# Fitting a minibinder around a tryptophan on exonuclease VII

A lone tryptophan sits in the middle of a helical surface on the small subunit of exodeoxyribonuclease 7 from Mycobacteriales. Its broad ring is surrounded by nonpolar side chains, with charged residues nearby. This surface is the target for an 80-residue minibinder.

Target sequence: MVPEDDNGKTRSTTPISQLGYEACRDELIDVVRLLEQGGLDLDASLKLWERGEQLAKRCDEHLAGARQRVADTLAASEAEEA

Starting binder: SPIMEFIKAATKIFSRILLKMPGLNDEEARKIAKSFAKTAVKLIMIVYGIPEGEKEELSRFVNEQFDKARKRAMEIKANQ

In silico complex, binder last:
Amino acid sequence: MVPEDDNGKTRSTTPISQLGYEACRDELIDVVRLLEQGGLDLDASLKLWERGEQLAKRCDEHLAGARQRVADTLAASEAEEA
Amino acid sequence: SPIMEFIKAATKIFSRILLKMPGLNDEEARKIAKSFAKTAVKLIMIVYGIPEGEKEELSRFVNEQFDKARKRAMEIKANQ
Repeated sequence: MVPEDDNGKTRSTTPISQLGYEACRDELIDVVRLLEQGGLDLDASLKLWERGEQLAKRCDEHLAGARQRVADTLAASEAEEA
Repeated sequence: SPIMEFIKAATKIFSRILLKMPGLNDEEARKIAKSFAKTAVKLIMIVYGIPEGEKEELSRFVNEQFDKARKRAMEIKANQ
């Protein structure tokens, strides 16, 4: 059985929807670097730009989910008061 | 600064789009500029770790850069 739950670790072409936060951020850094280099034709530049938009949205989704999980944990801890 | 280098690259892509799209009017150019600026701000904040309290100042600066690029590109198109 091959583990499939581990976003972005061992796959060469993983859909953005399956990437974890760190993988998304790492790829976003690469996208930014490639765009900074220049030398791409317009079509390639647009495709990279659009991918950057999708990666940033995914990063935001991960942060929102993590923020909610922390809030739930703190609420549970407070519920144990006395 | 790496942030300024990215902004230059992003406005260059935006300008190339404007120069290659025949019949693009200024209203359409403003919409594209706004979309690019919004994305650029988000990318910068994530990649360079910009705190939320600095977002408004960053956004204002980035929007100014795209507005300048739009005006320049539209002037070039008008003089071709």

All structures and binding effects described here are computed, and none has been measured.

In the starting model, the binder's Phe6 and Ala10, on helix 1, and Phe36 and Thr39, on helix 2, surround that tryptophan, Trp49. Helix 1 continues toward the target's Leu42 and Leu46, while helix 2 runs toward its Leu28. Each mutant is built on the running best, initially the starting design, and compared with it.

## The two helices flanking Trp49

The triple mutant p.Ala9Trp/p.Ile17Trp/p.Ala40Trp ranks far worse. Originally, binder Ala9 rests against target Glu36, Ile17 meets target Leu42 and Leu46, and Ala40 grazes Trp49. Three bulky rings probably crowd the interface, but the mutant has no reliable bound model, and no single edit can take the blame.

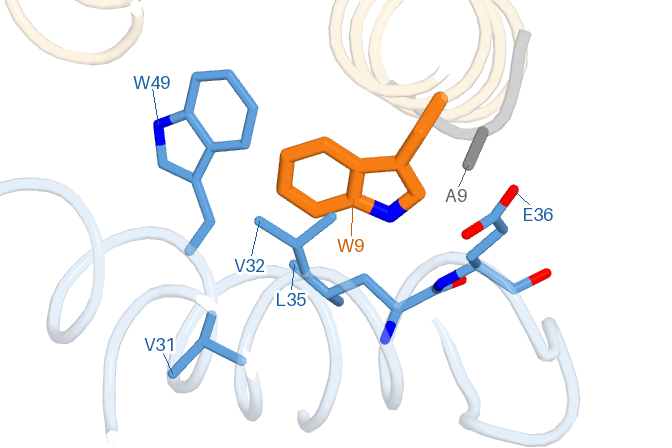
The p.Ala9Trp edit, with the old side chain in gray, the new one in orange, and target residues including Leu35, Glu36 and Trp49 in blue. Throughout, dashed lines are the polar contacts of just the one model drawn; the discussion ignores those that don't recur across predictions.

With p.Phe6His, the predicted effect is negative. The binder's Phe6 lies against target Val32, Glu36 and Trp49, whereas the histidine cannot be placed with confidence. Histidine keeps a flat ring but is smaller and more polar, which may suit this largely greasy patch poorly.

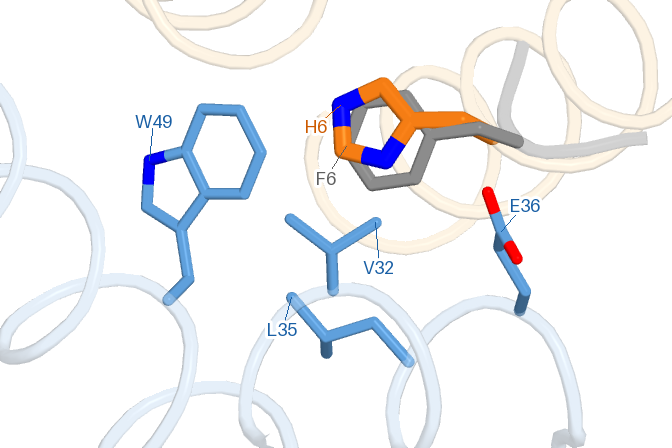
The p.Phe6His edit beside target Val32, Leu35, Glu36 and Trp49.

At the same position, p.Phe6Val is expected to give a weaker binder. Its contacts are uncertain, but being nonpolar appears insufficient here. A short, branched valine probably cannot span the target surface from Val32 to Trp49 as phenylalanine does.

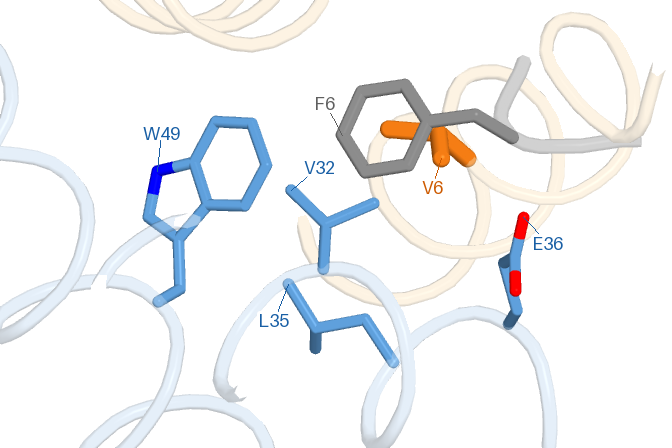
Target Val32, Leu35, Glu36 and Trp49 around p.Phe6Val.

On helix 2, p.Ile46Val is predicted to be tolerated, ranking about level with the running best. Valine still touches target Leu28 and Cys59, but loses isoleucine's contact with Ala56 and its backbone hydrogen bond to Arg25. The remaining nonpolar contacts seem to be enough. With no gain, the edit is not carried forward.

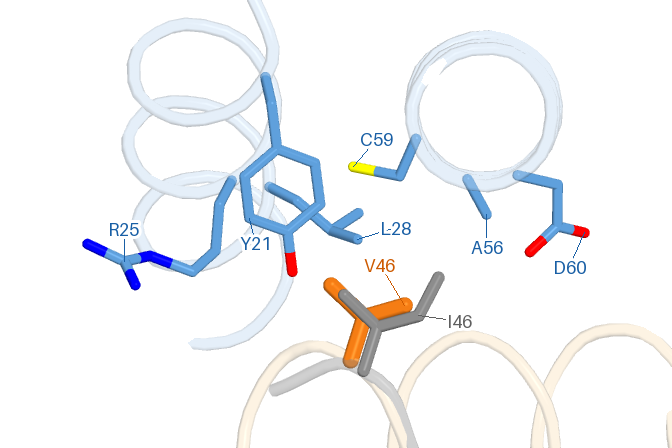
The p.Ile46Val edit among target Arg25, Leu28, Ala56 and Cys59.

The modelled interface deteriorates with p.Ile13Thr. Midway along helix 1, Ile13 fits against target Leu35 and Ser45. Threonine is also branched, but it is shorter and carries a hydroxyl that is costly to remove from water. Lost nonpolar contact is a plausible cause, though there is no dependable pose to check.

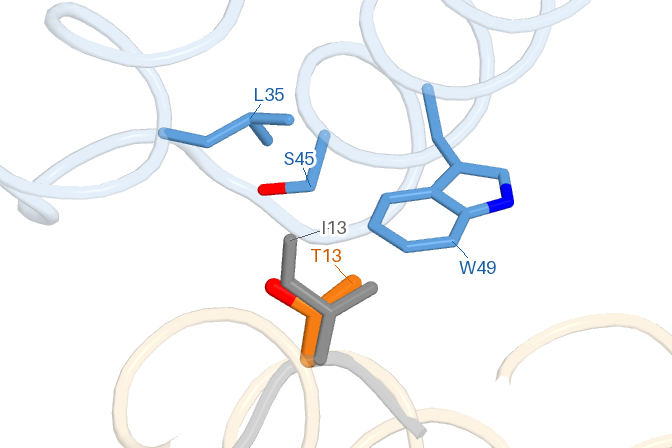
The p.Ile13Thr edit with target Leu35, Ser45 and Trp49.

Combining p.Phe6Met/p.Thr39Lys/p.Ile46Arg is predicted to be severely damaging. It removes the Phe6 ring, replaces a threonine that touches Trp49 and hydrogen-bonds to target Glu53, and puts a charge where Ile46 meets target Leu28, Ala56 and Cys59. Any of these could hurt, and the new contacts are unresolved.

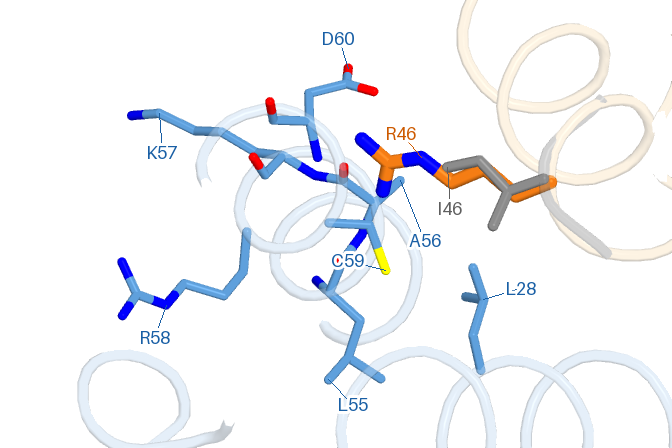
The p.Ile46Arg edit, laid onto the earlier design's pose, near target Leu28, Ala56, Cys59 and Asp60.

The p.Ala40Glu mutant ranks worse. Binder Ala40 makes only glancing contact with Trp49, yet a position with little contact need not have room to spare. No trustworthy pose emerges for glutamate, but its extra bulk, its charge or both may be unwelcome beside the ring.

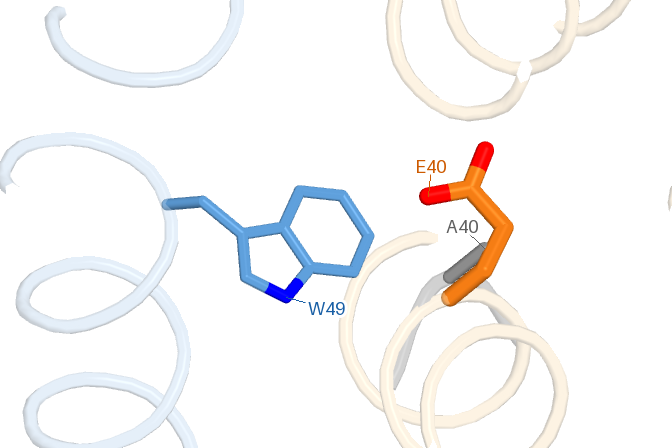
The p.Ala40Glu edit next to target Trp49.

## Helix 1, from the Leu42 edge to the central ring

For p.Arg16Pro/p.Ile17Lys/p.Phe36Ile, the predicted effect is negative. Binder Arg16 normally hydrogen-bonds to the backbone of Leu40 in a target loop and leans on Leu42, while Ile17 covers target Leu42 and Leu46, and Phe36 meets Trp49. Proline cannot supply that hydrogen bond and tends to disrupt helices, lysine brings charge to the leucines, and isoleucine lacks a ring. These possible costs cannot be separated, and the bound arrangement is uncertain.

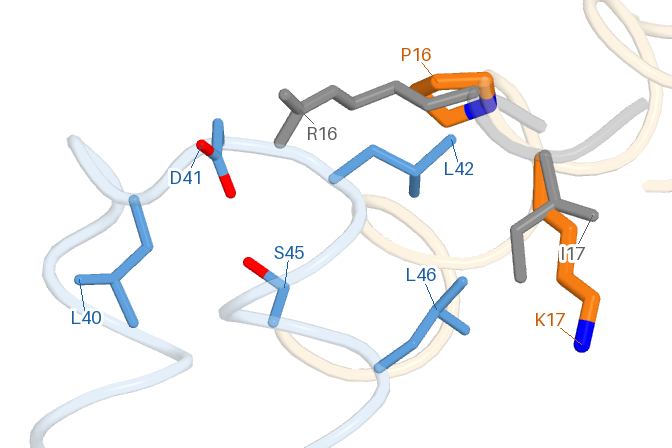
The p.Arg16Pro and p.Ile17Lys edits near target Leu40, Leu42 and Leu46.

The ranking is essentially unchanged by p.Ala10Val. Valine touches Trp49 as alanine does, but binder Phe6 loses its contact with that ring, and binder Lys42 loses its contact with target Ala56. The larger side chain seems to fit through small adjustments that bring no net benefit, so the starting design remains the running best.

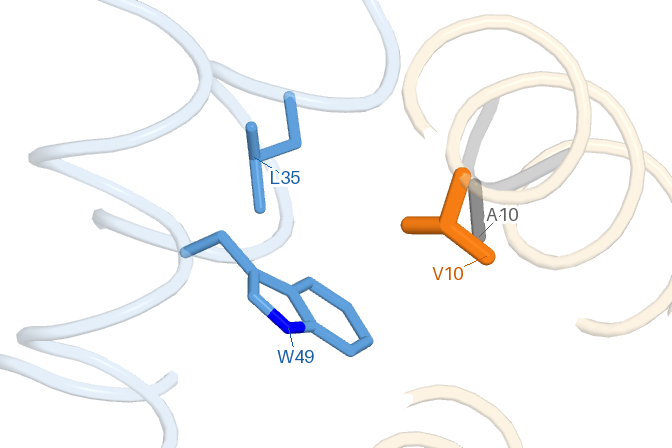
Target Leu35 and Trp49 alongside p.Ala10Val.

With p.Ile17Val, the design is expected to be a much stronger binder. Isoleucine reaches both target Leu42 and Leu46, while valine, one carbon smaller, keeps only Leu46. Losing a contact does not itself explain the gain, though the shorter side chain may let helix 1 settle more comfortably. This mutant becomes the running best.

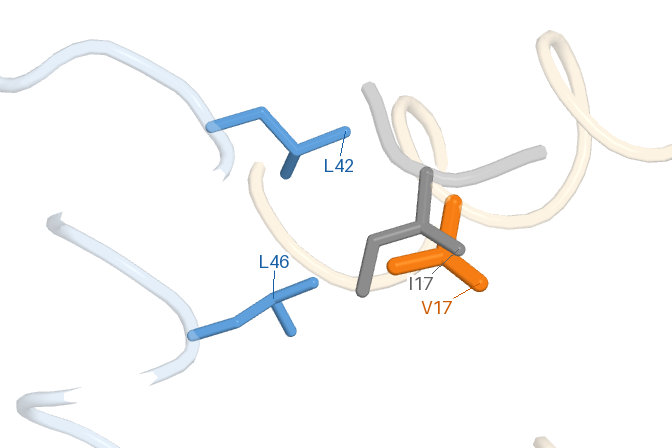
The p.Ile17Val edit facing target Leu42 and Leu46.

On that background, p.Phe6Leu ranks worse. In the running best, Phe6 contacts target Val32, Leu35, Glu36 and Trp49, and leucine retains only Val32 and Glu36. New contacts form elsewhere, from binder Glu5, Ile13 and Leu43 to target Glu36, Leu46 and Trp49 respectively, but apparently do not compensate. Together with the histidine and valine mutants, this suggests that position 6 needs a large, nonpolar ring.

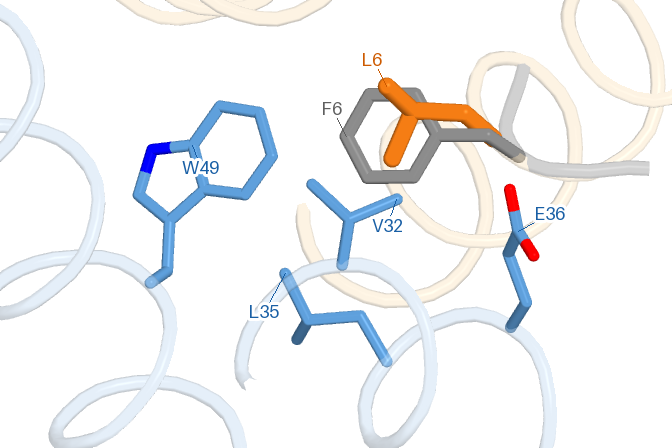
The p.Phe6Leu edit with target Val32, Leu35, Glu36 and Trp49.

One helical turn along, p.Ala10Phe makes the modelled interface deteriorate sharply. Alanine's methyl group already reaches Trp49, and the phenylalanine mutant finds no convincing placement. Since valine was tolerated on the earlier background, the likely limit is size: there is room for a little more than alanine, but not for a ring.

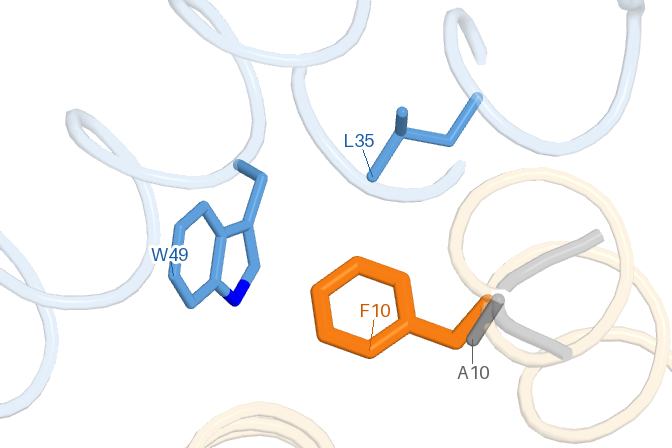
The p.Ala10Phe edit beside target Leu35 and Trp49.

## Helix 2 and the surface between Leu28 and Glu53

The predicted effect of p.Ile46Glu is strongly negative. Binder Ile46 nestles among target Arg25, Leu28, Ala56 and Cys59, with a backbone hydrogen bond to Arg25. Glutamate could in principle pair with that arginine, but no reliable model supports this. Given that valine is tolerated, the more likely story is a penalty for burying charge in a nonpolar site.

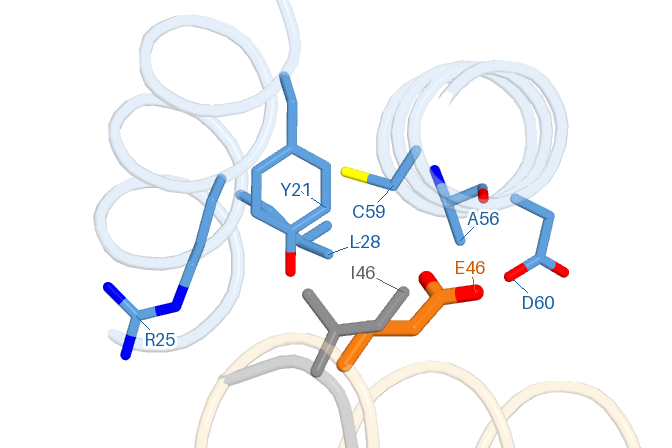
The p.Ile46Glu edit, superimposed on the earlier design's pose, with target Arg25, Leu28, Ala56 and Cys59.

The mutant p.Glu5Tyr/p.Ala9Lys/p.Thr39Met is expected to be a far weaker binder. In the running best, Glu5 and Ala9 only brush the target around Glu36, whereas Thr39 sits against Trp49 and hydrogen-bonds to target Glu53. Methionine has no hydroxyl for such a bond, which makes it a suspect. With three simultaneous edits and an unresolved pose, however, the cause stays open.

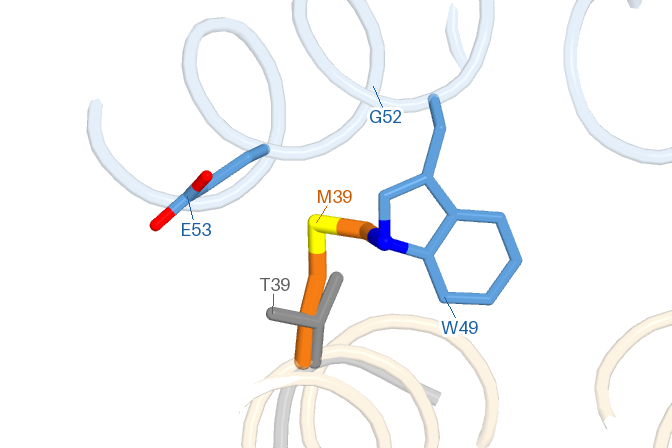
The p.Thr39Met edit near target Trp49, Gly52 and Glu53.

Next, p.Ala40Ile is predicted to be highly damaging. Isoleucine turns alanine's faint touch on Trp49 into a full contact, and binder Glu5 and Leu43 gain contacts with target Glu36 and Val32 respectively. However, binder Phe6 loses Trp49, and binder Tyr48 loses its hydrogen bond to Glu36. Bulk at position 40 seems to displace more useful interactions, consistent with the glutamate result.

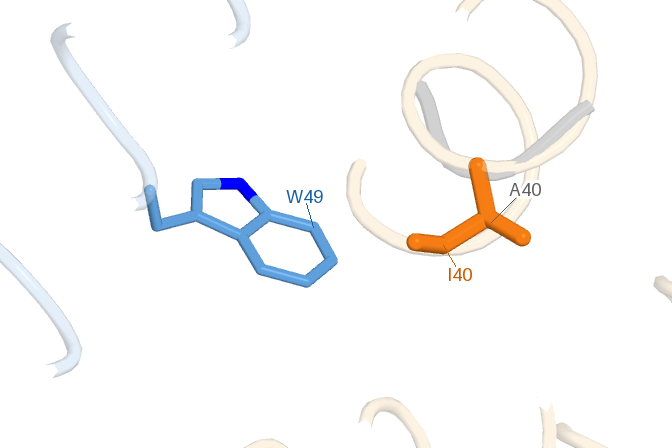
Target Trp49 and the p.Ala40Ile edit.

The modelled interface improves with p.Leu43Ile. Both side chains lie against target Leu28 and Gly52, so the local contacts do not explain the difference. Elsewhere, binder Phe6 gains a backbone hydrogen bond to target Glu36. Moving the side chain's branch closer to the backbone may subtly reseat the binder. The edit joins Val17 in the running best.

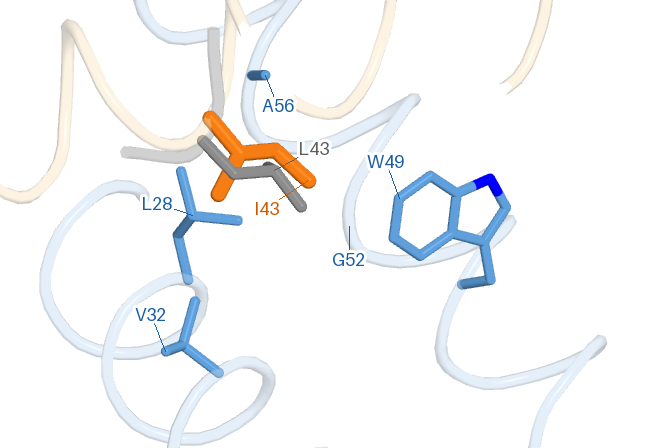
The p.Leu43Ile edit among target Leu28, Val32, Trp49 and Gly52.

The combination p.Lys20Ser/p.Lys42Pro/p.Glu75Lys ranks better. Binder Lys20 rests on target Leu42, which serine scarcely reaches. Likewise, Lys42 contacts target Ala56, while proline only skims Ala56 and Asp60. Position 75, on helix 3, has no consistent target contact before or after. These lighter contacts offer no clear explanation, and no edit can be credited alone. All three are carried forward.

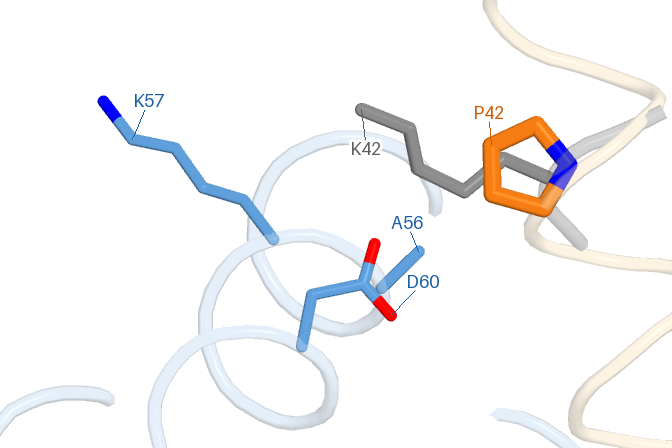
The p.Lys42Pro edit opposite target Ala56, Lys57 and Asp60.

## The whole interface

The best design overall carries p.Ile17Val/p.Lys20Ser/p.Lys42Pro/p.Leu43Ile/p.Glu75Lys. It ranks far better than the start, and its interface is modelled with confidence.

Final binder: SPIMEFIKAATKIFSRVLLSMPGLNDEEARKIAKSFAKTAVPIIMIVYGIPEGEKEELSRFVNEQFDKARKRAMKIKANQ

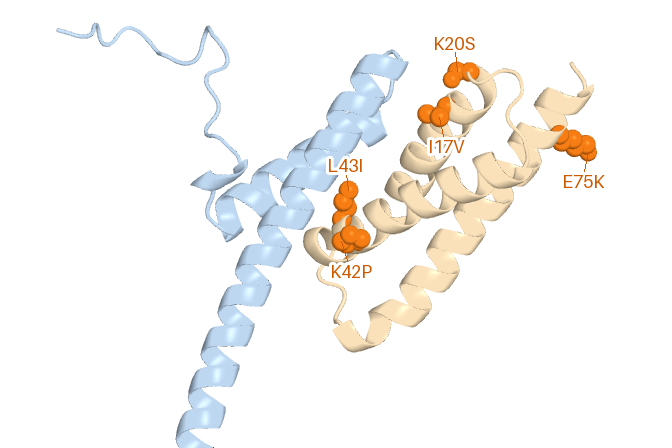
The final complex, with the target in pale blue, the binder in pale orange, and side chains that differ from the start as orange spheres.

The predictions favor a binder that encloses the target's Trp49 without crowding it. That means phenylalanine at binder position 6, a small residue at 10 and alanine at 40. Binder Phe36 and Thr39 complete the enclosure, although neither is tested alone.

Away from the ring, they favor branched, nonpolar side chains: Ile13 by target Ser45, Val17 on Leu46, Ile43 over Leu28 and Gly52, and isoleucine or valine at 46 against Leu28 and Cys59. The best model also keeps hydrogen bonds from binder Arg16, Thr39 and Tyr48 to the target's Leu40 backbone, Glu53 and Glu36 respectively.

The changes to avoid, by these predictions, are a large ring at 10, added bulk at 40, a smaller or more polar residue at 6, threonine at 13 and a negative charge at 46. On this target, how well a side chain fits appears to matter more than how much it touches.